# Mutating a minibinder against a Bclasvirinae DUF7196 protein

The starting design was a helical minibinder of 67 residues, modelled against a DUF7196 domain-containing protein from Bclasvirinae. All structures and binding outcomes described here were computational estimates, and none was measured.

Target sequence: MGCSCGGKTSANSSDTLGYYVVLPNGGGILPEGFDPATFDPEDRTAVAPYFGVYEANAQVTLNRGGTIKRLKRKPAAA

Starting design: SADELDTIESTLANNDDPEILRGLARIIADKIAAILARGADSDEDRDLLRRYTRLFTIVVKQILDSS

Folding the sequences together gives this model.
């Protein structure tokens, strides 16, 4: 018992924070309230991106459009 | 469904990120498995199976070419 929830904690690659959808025709970004430019994974009050491509793809289907983007952990600047 | 197939084709055309491509491959594989699990009995199911199998081949090739 415990094999699916016990031994490992990795879900996405170490540089992936999640996935979001850019809706066409100025429809905005999903999840609602998510801001890819300012998202801070340390901020527990921020709207988080989708955990996986499955969730993002479902939104593109429901909205009949949109582009899935991967939110990457911001690299250390120079 | 046909709507979801169109979504996957569009995402493939607009993405070259290997993490997104791997996610698409998983989605396509799950769709193929679901069609087979329900028996692939209708002409629509067989057509979807053919289309998803073709897309799976394309996505896998694109992942391999980008590695």

The binder faced the target with its first two helices and the loop between them. On helix 2, Ile20 nestled among the target's strand residues Tyr19, Ile68, Lys69 and Arg70, while Glu19 lay against Arg70. Further along, Ile27 met Val53, Tyr54 and Asn57 on a helical part of the target, and Asp30 hydrogen-bonded to Tyr54.

In the binder's loop, Asn15 hydrogen-bonded to the backbone of target Ile68, and Asp17 formed a salt bridge with target Arg70. Nearer the N-terminus, binder Thr7 touched target Val60 and hydrogen-bonded to Thr61, while binder Asp3 paired with target Arg64.

## Trial 1: E19D

E19D was predicted to weaken binding relative to the starting design. Binder Glu19 had rested against target Arg70, and with aspartate there, the binder could not be placed reliably. Aspartate keeps the charge but is one methylene shorter, which suggested that reach mattered here.

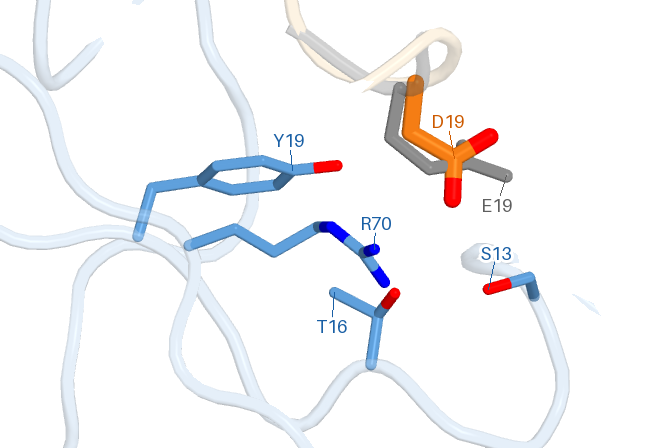
E19D overlaid on the earlier pose, with the old side chain in gray, the new one in orange, and target Ser13, Thr16, Tyr19 and Arg70 in blue. The close-ups each come from a single predicted structure, whose polar contacts are dashed; the text follows the consensus of the predictions, so the two can differ.

## Trial 2: D3L

With D3L, predicted affinity was essentially unchanged. Near its N-terminus, the binder traded a salt bridge to target Arg64 for leucine packing against target Thr61. Either the new contact compensated or the salt bridge had contributed little, as is common for exposed ion pairs. The mutation was not kept.

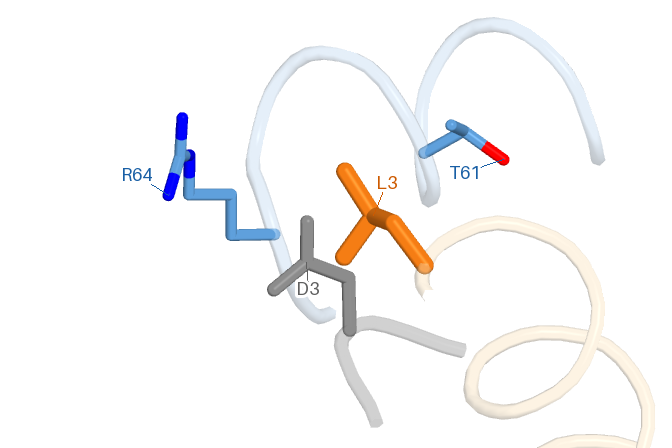
D3L beside target Thr61 and Arg64.

## Trial 3: L24R

L24R lowered predicted affinity. Leu24, on binder helix 2, had only grazed target Val53, yet the arginine variant had no dependable binding mode. A long, charged side chain may have been hard to accommodate beside that nonpolar residue.

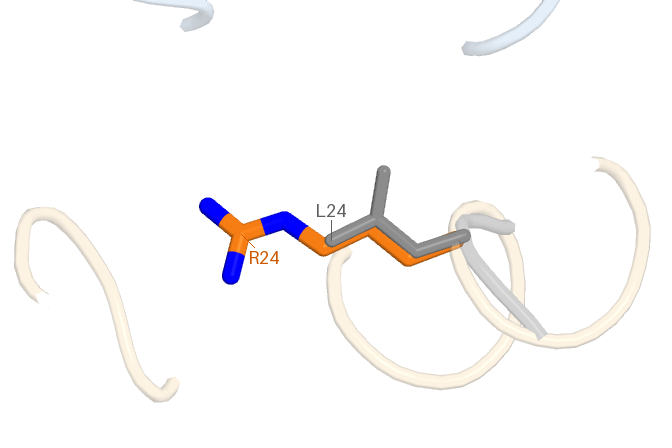
L24R overlaid on the earlier pose, with no target residue near enough to draw.

## Trial 4: E19N

Binding was predicted to be weaker with E19N. The binder's position became uncertain, leaving no clear counterpart to the contact between Glu19 and target Arg70. Asparagine and aspartate differ in charge but are similarly short, so their shared outcome pointed again to side-chain length.

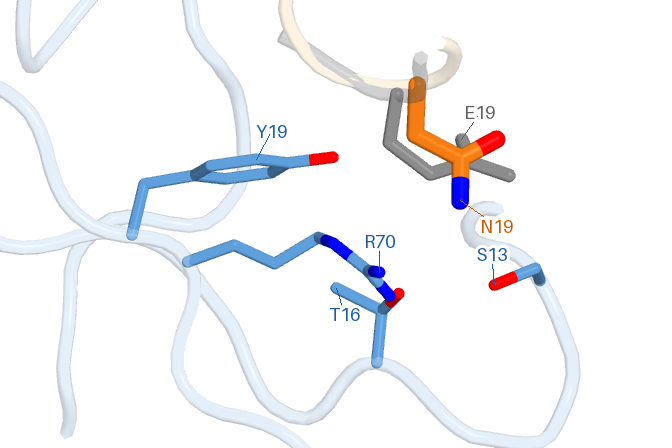
E19N superimposed on the earlier pose, near target Ser13, Thr16, Tyr19 and Arg70.

## Trial 5: D3N, E4Q, I8Y and L24A

Together, D3N, E4Q, I8Y and L24A were predicted to weaken binding. Binder Asp3 had paired with target Arg64, while Glu4, Ile8 and Leu24 had lightly brushed target Thr61, Asn57 and Val53, respectively. The set removed negative charge, added bulk on helix 1 and trimmed helix 2. No trustworthy complex emerged, and the loss could not be assigned to any one mutation.

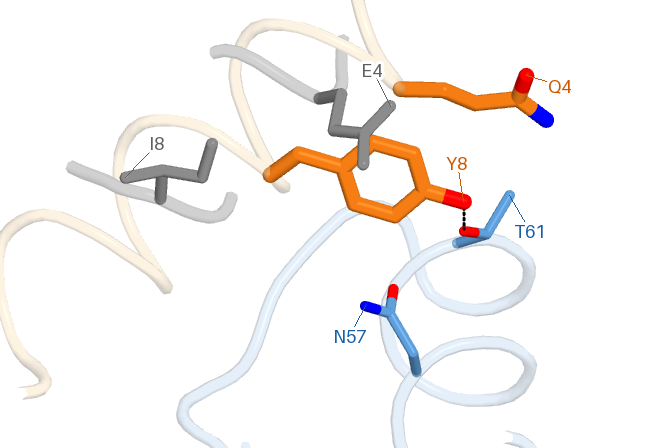
I8Y and E4Q with target Asn57 and Thr61.

## Trial 6: D3Y, E4D, N15D and D17E

Predicted affinity fell with D3Y, E4D, N15D and D17E, and the variant's contacts could not be established. Binder Asn15 had bonded to the backbone of target Ile68, and aspartate lacks its hydrogen-bond donor. Lengthening binder Asp17 might also have disturbed the salt bridge to target Arg70, although neither effect was separated from the changes at positions 3 and 4.

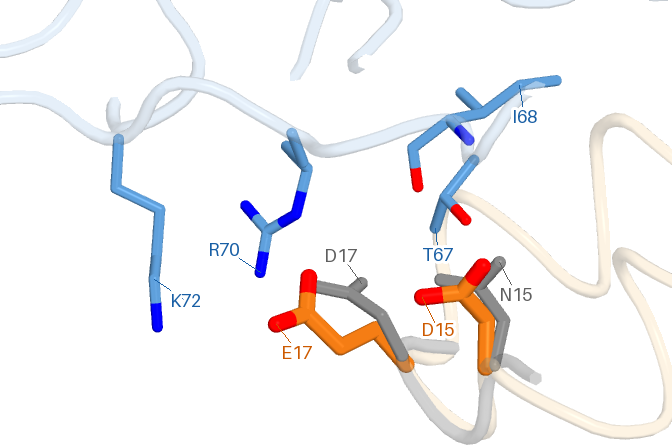
D17E and N15D overlaid on the earlier pose, with target Thr67, Ile68, Arg70 and Lys72.

## Trial 7: D3N, D17Q, L24V and D30W

The combination of D3N, D17Q, L24V and D30W gave lower predicted affinity. It neutralized the binder's partners for target Arg64 and Arg70, shortened the side chain near target Val53, and put a bulky ring where Asp30 had bonded to target Tyr54. Any of these could have contributed, and the modelled arrangement was too uncertain to distinguish them.

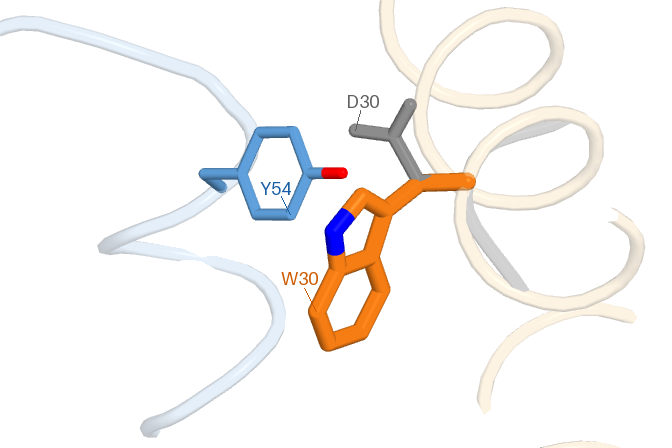
D30W placed on the earlier pose beside target Tyr54.

## Trial 8: N15Q

N15Q made no appreciable difference to predicted binding. Glutamine preserved the loop's hydrogen bond to the backbone of target Ile68, suggesting that either amide could serve. Elsewhere, binder Glu4 and Leu24 settled against target Thr61 and Val53, while binder Thr7 lost its hydrogen bond to Thr61. The starting sequence remained the best design so far.

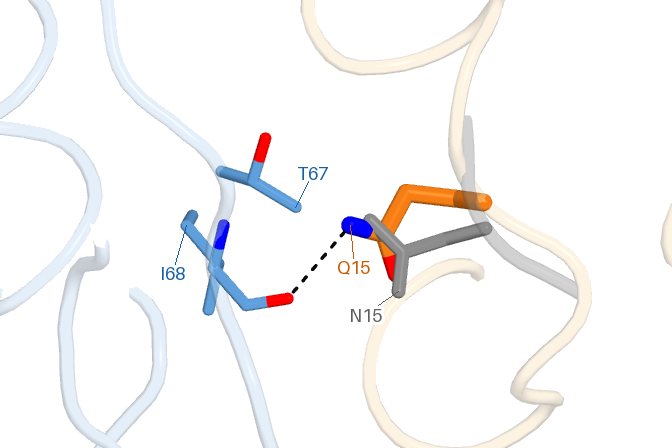
N15Q alongside target Thr67 and Ile68.

## Trial 9: L5A, T7G, E19Y and V59A

L5A, T7G, E19Y and V59A were jointly predicted to strengthen binding, and all four were carried forward. Binder positions 5 and 59, on helices 1 and 3, had no persistent target contact before or after. Glycine at position 7 gave up the hydrogen bond to target Thr61 and only skimmed Val60.

The binder's new Tyr19 maintained the contact with target Arg70. An aromatic ring offers arginine a broad surface and reaches further than aspartate or asparagine, which fitted the earlier results. Still, this trial did not isolate its contribution.

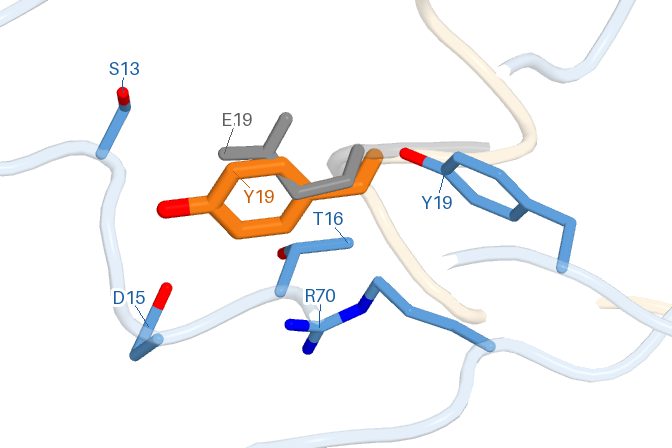
Binder mutation E19Y among target Ser13, Asp15, Thr16, Tyr19 and Arg70.

## Trial 10: L24P

Against the new best design so far, L24P sharply lowered predicted affinity. Binder Leu24 had made only glancing contact with target Val53 and Asn57, but the proline variant lacked a credible docked position. Proline has no backbone amide hydrogen and tends to bend helices, so it may have distorted helix 2 between the interface residues Ile20 and Ile27.

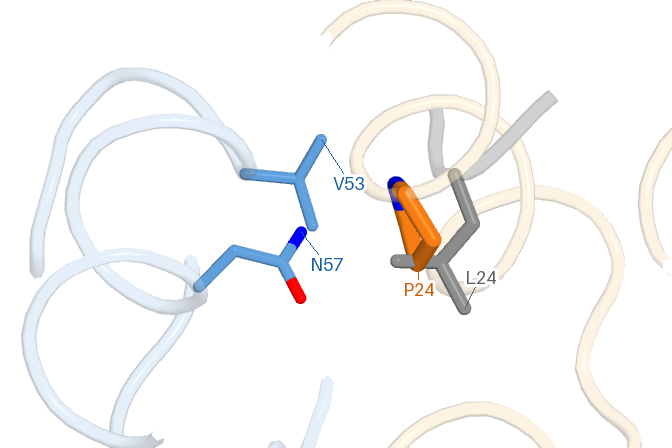
L24P near target Val53 and Asn57.

## Trial 11: T11N

T11N was predicted to strengthen binding greatly and became part of the best design so far. Thr11, on binder helix 1, had simply leaned against target Ile68. Asparagine retained that contact and added hydrogen bonds to the backbone of target Gly66 and Ile68, while binder Leu24 made firmer contact with target Val53.

An asparagine amide can both donate and accept hydrogen bonds. That probably suited this spot, where a target loop ran into a strand and offered accessible backbone groups.

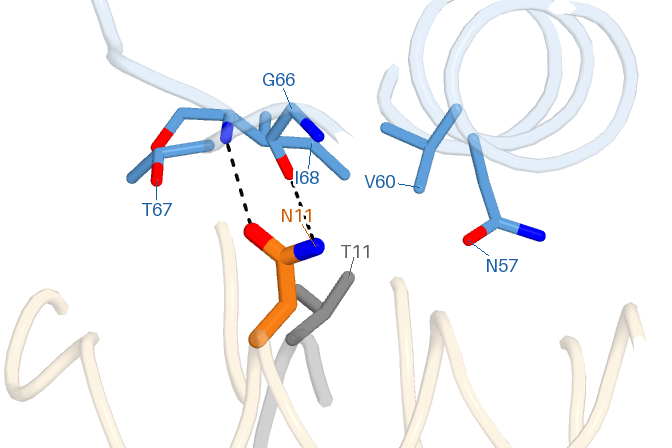
T11N with target Asn57, Val60, Gly66, Thr67 and Ile68.

## Trial 12: S66A

Predicted affinity held steady with S66A. Neither serine nor alanine engaged the target consistently from the end of binder helix 3, so there was probably little to gain or lose. Serine was retained.

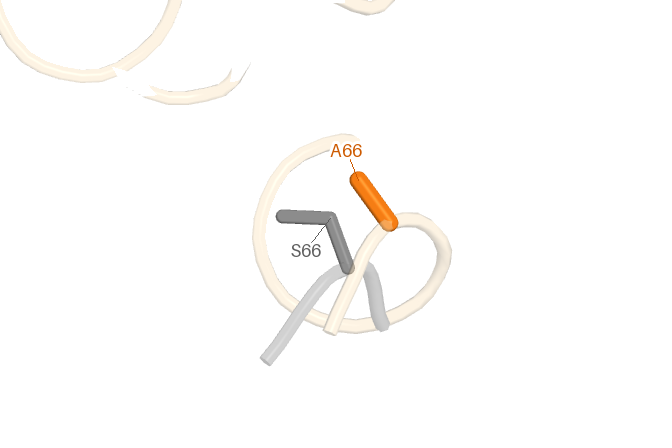
S66A, with no target residue close enough to show.

## Trial 13: N15I

N15I was predicted to weaken binding. The binder loop lost its hydrogen bond to the backbone of target Ile68, leaving only a faint contact. Isoleucine has no polar side-chain group, and since glutamine had earlier been tolerated, the hydrogen bond appeared to be this position's useful feature.

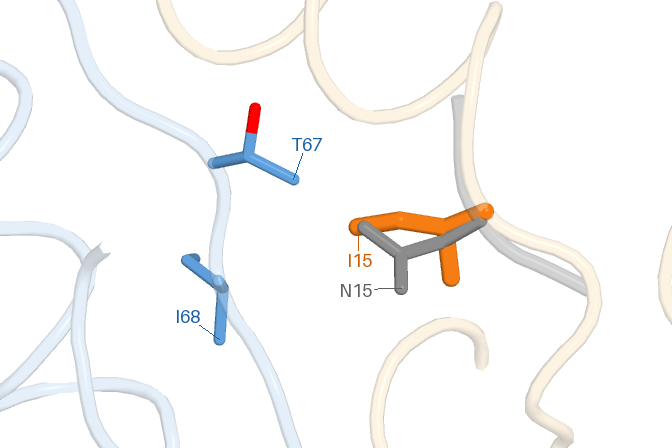
N15I next to target Thr67 and Ile68.

## Trial 14: E4P

Predicted affinity was higher with E4P, which was carried forward. Both glutamate and proline sat against target Thr61, so the contacts did not explain the gain. Position 4 lay at the start of binder helix 1, where proline's missing amide hydrogen costs little and its ring can steady the backbone. This may be why it fared differently from proline within helix 2.

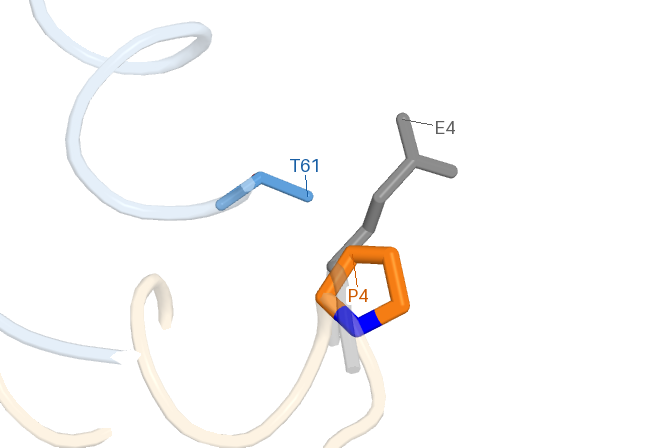
E4P beside target Thr61.

## Trial 15: N11H, N15I, I20M and D30T

Combining N11H, N15I, I20M and D30T made predicted binding much weaker, and no reliable complex was obtained. The binder lost the asparagines that had bonded to the target backbone at Gly66 and Ile68, the isoleucine seated on the strands, and the aspartate bonded to target Tyr54. N15I had been unfavorable alone, but each mutation's share of this larger loss was unknown.

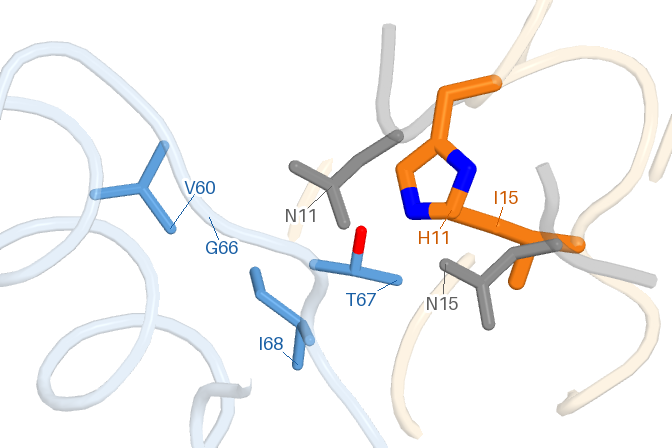
N11H and N15I overlaid on the earlier pose, with target Val60, Gly66, Thr67 and Ile68.

## Trial 16: I20L, L24E, R26A and D30Q

A large drop in predicted affinity followed I20L, L24E, R26A and D30Q. All lay on binder helix 2, where Ile20 had fitted against the target's strands, Leu24 against Val53, and Arg26 and Asp30 against Tyr54. The variant's placement was unresolved. Altered branching, a charge beside valine and poorer contact with tyrosine were all plausible causes.

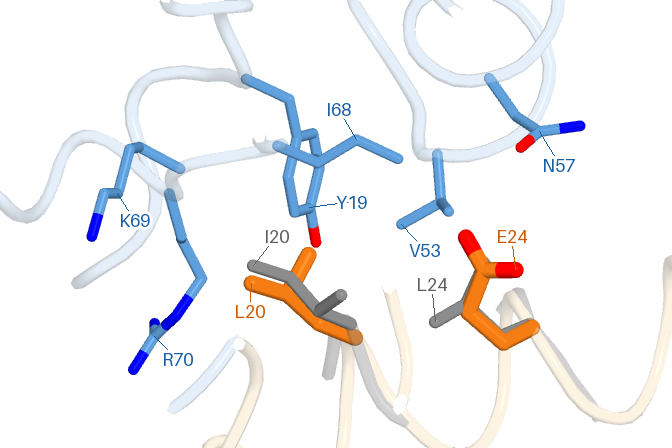
I20L and L24E superimposed on the earlier pose, with target Tyr19, Val53, Asn57, Ile68, Lys69 and Arg70.

## Trial 17: N11T, D17F, Y19N and D30N

N11T, D17F, Y19N and D30N were predicted to weaken binding severely, and the new contacts could not be read with confidence. The set reversed the favorable T11N mutation, removed the charge paired with target Arg70, and neutralized the partner of target Tyr54. It also shortened binder Tyr19, which by then touched both Arg70 and the target's own Tyr19. Earlier trials made positions 11 and 19 reasonable suspects without settling the cause.

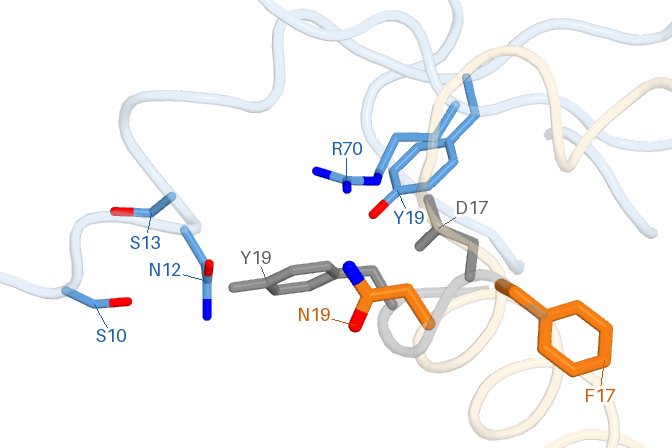
Binder mutations Y19N and D17F overlaid on the earlier pose, with target Ser10, Asn12, Ser13, Tyr19 and Arg70.

## The final design

The best design overall came from trial 14 and carried E4P, L5A, T7G, T11N, E19Y and V59A. Its predicted affinity was far higher than that of the starting design, and its interface was modelled with confidence.

Final sequence: SADPADGIESNLANNDDPYILRGLARIIADKIAAILARGADSDEDRDLLRRYTRLFTIAVKQILDSS

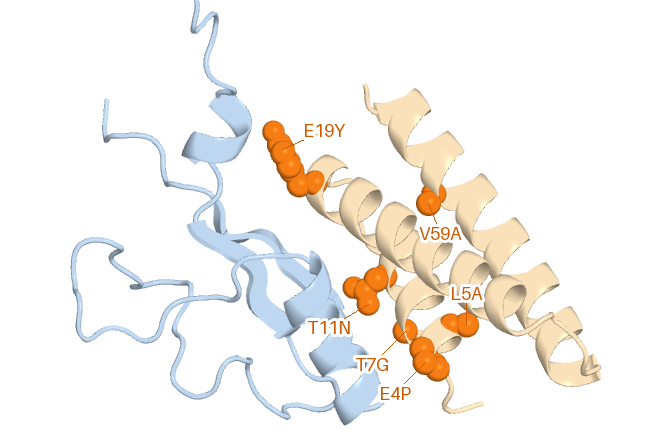
The whole final complex, with the target in pale blue, the binder in pale orange and the side chains that differ from the start as orange spheres.

## What this target wants from a binder

The predictions favored amide side chains that could hydrogen-bond to the target backbone around Gly66 and Ile68. Asparagine at binder position 11 gave the clearest gain, and position 15 accepted asparagine or glutamine. Around target Arg70, the favored design offered Asp17 for a salt bridge and a side chain with reach at position 19, where tyrosine arrived as part of a beneficial group. Proline was favored at position 4, at the start of helix 1.

On binder helix 2, nonpolar Ile20 covered the target's strands, Leu24 and Ile27 met the helical surface around Val53, and Arg26 and Asp30 engaged target Tyr54. Of these, only Leu24 was mutated alone, so support for the others rested mainly on modelled contacts. Binder positions 3 and 66 each tolerated a substitution.

The predictions argued against shortening binder position 19 to aspartate or asparagine, replacing the amide at position 15 with isoleucine, or putting arginine or proline at position 24.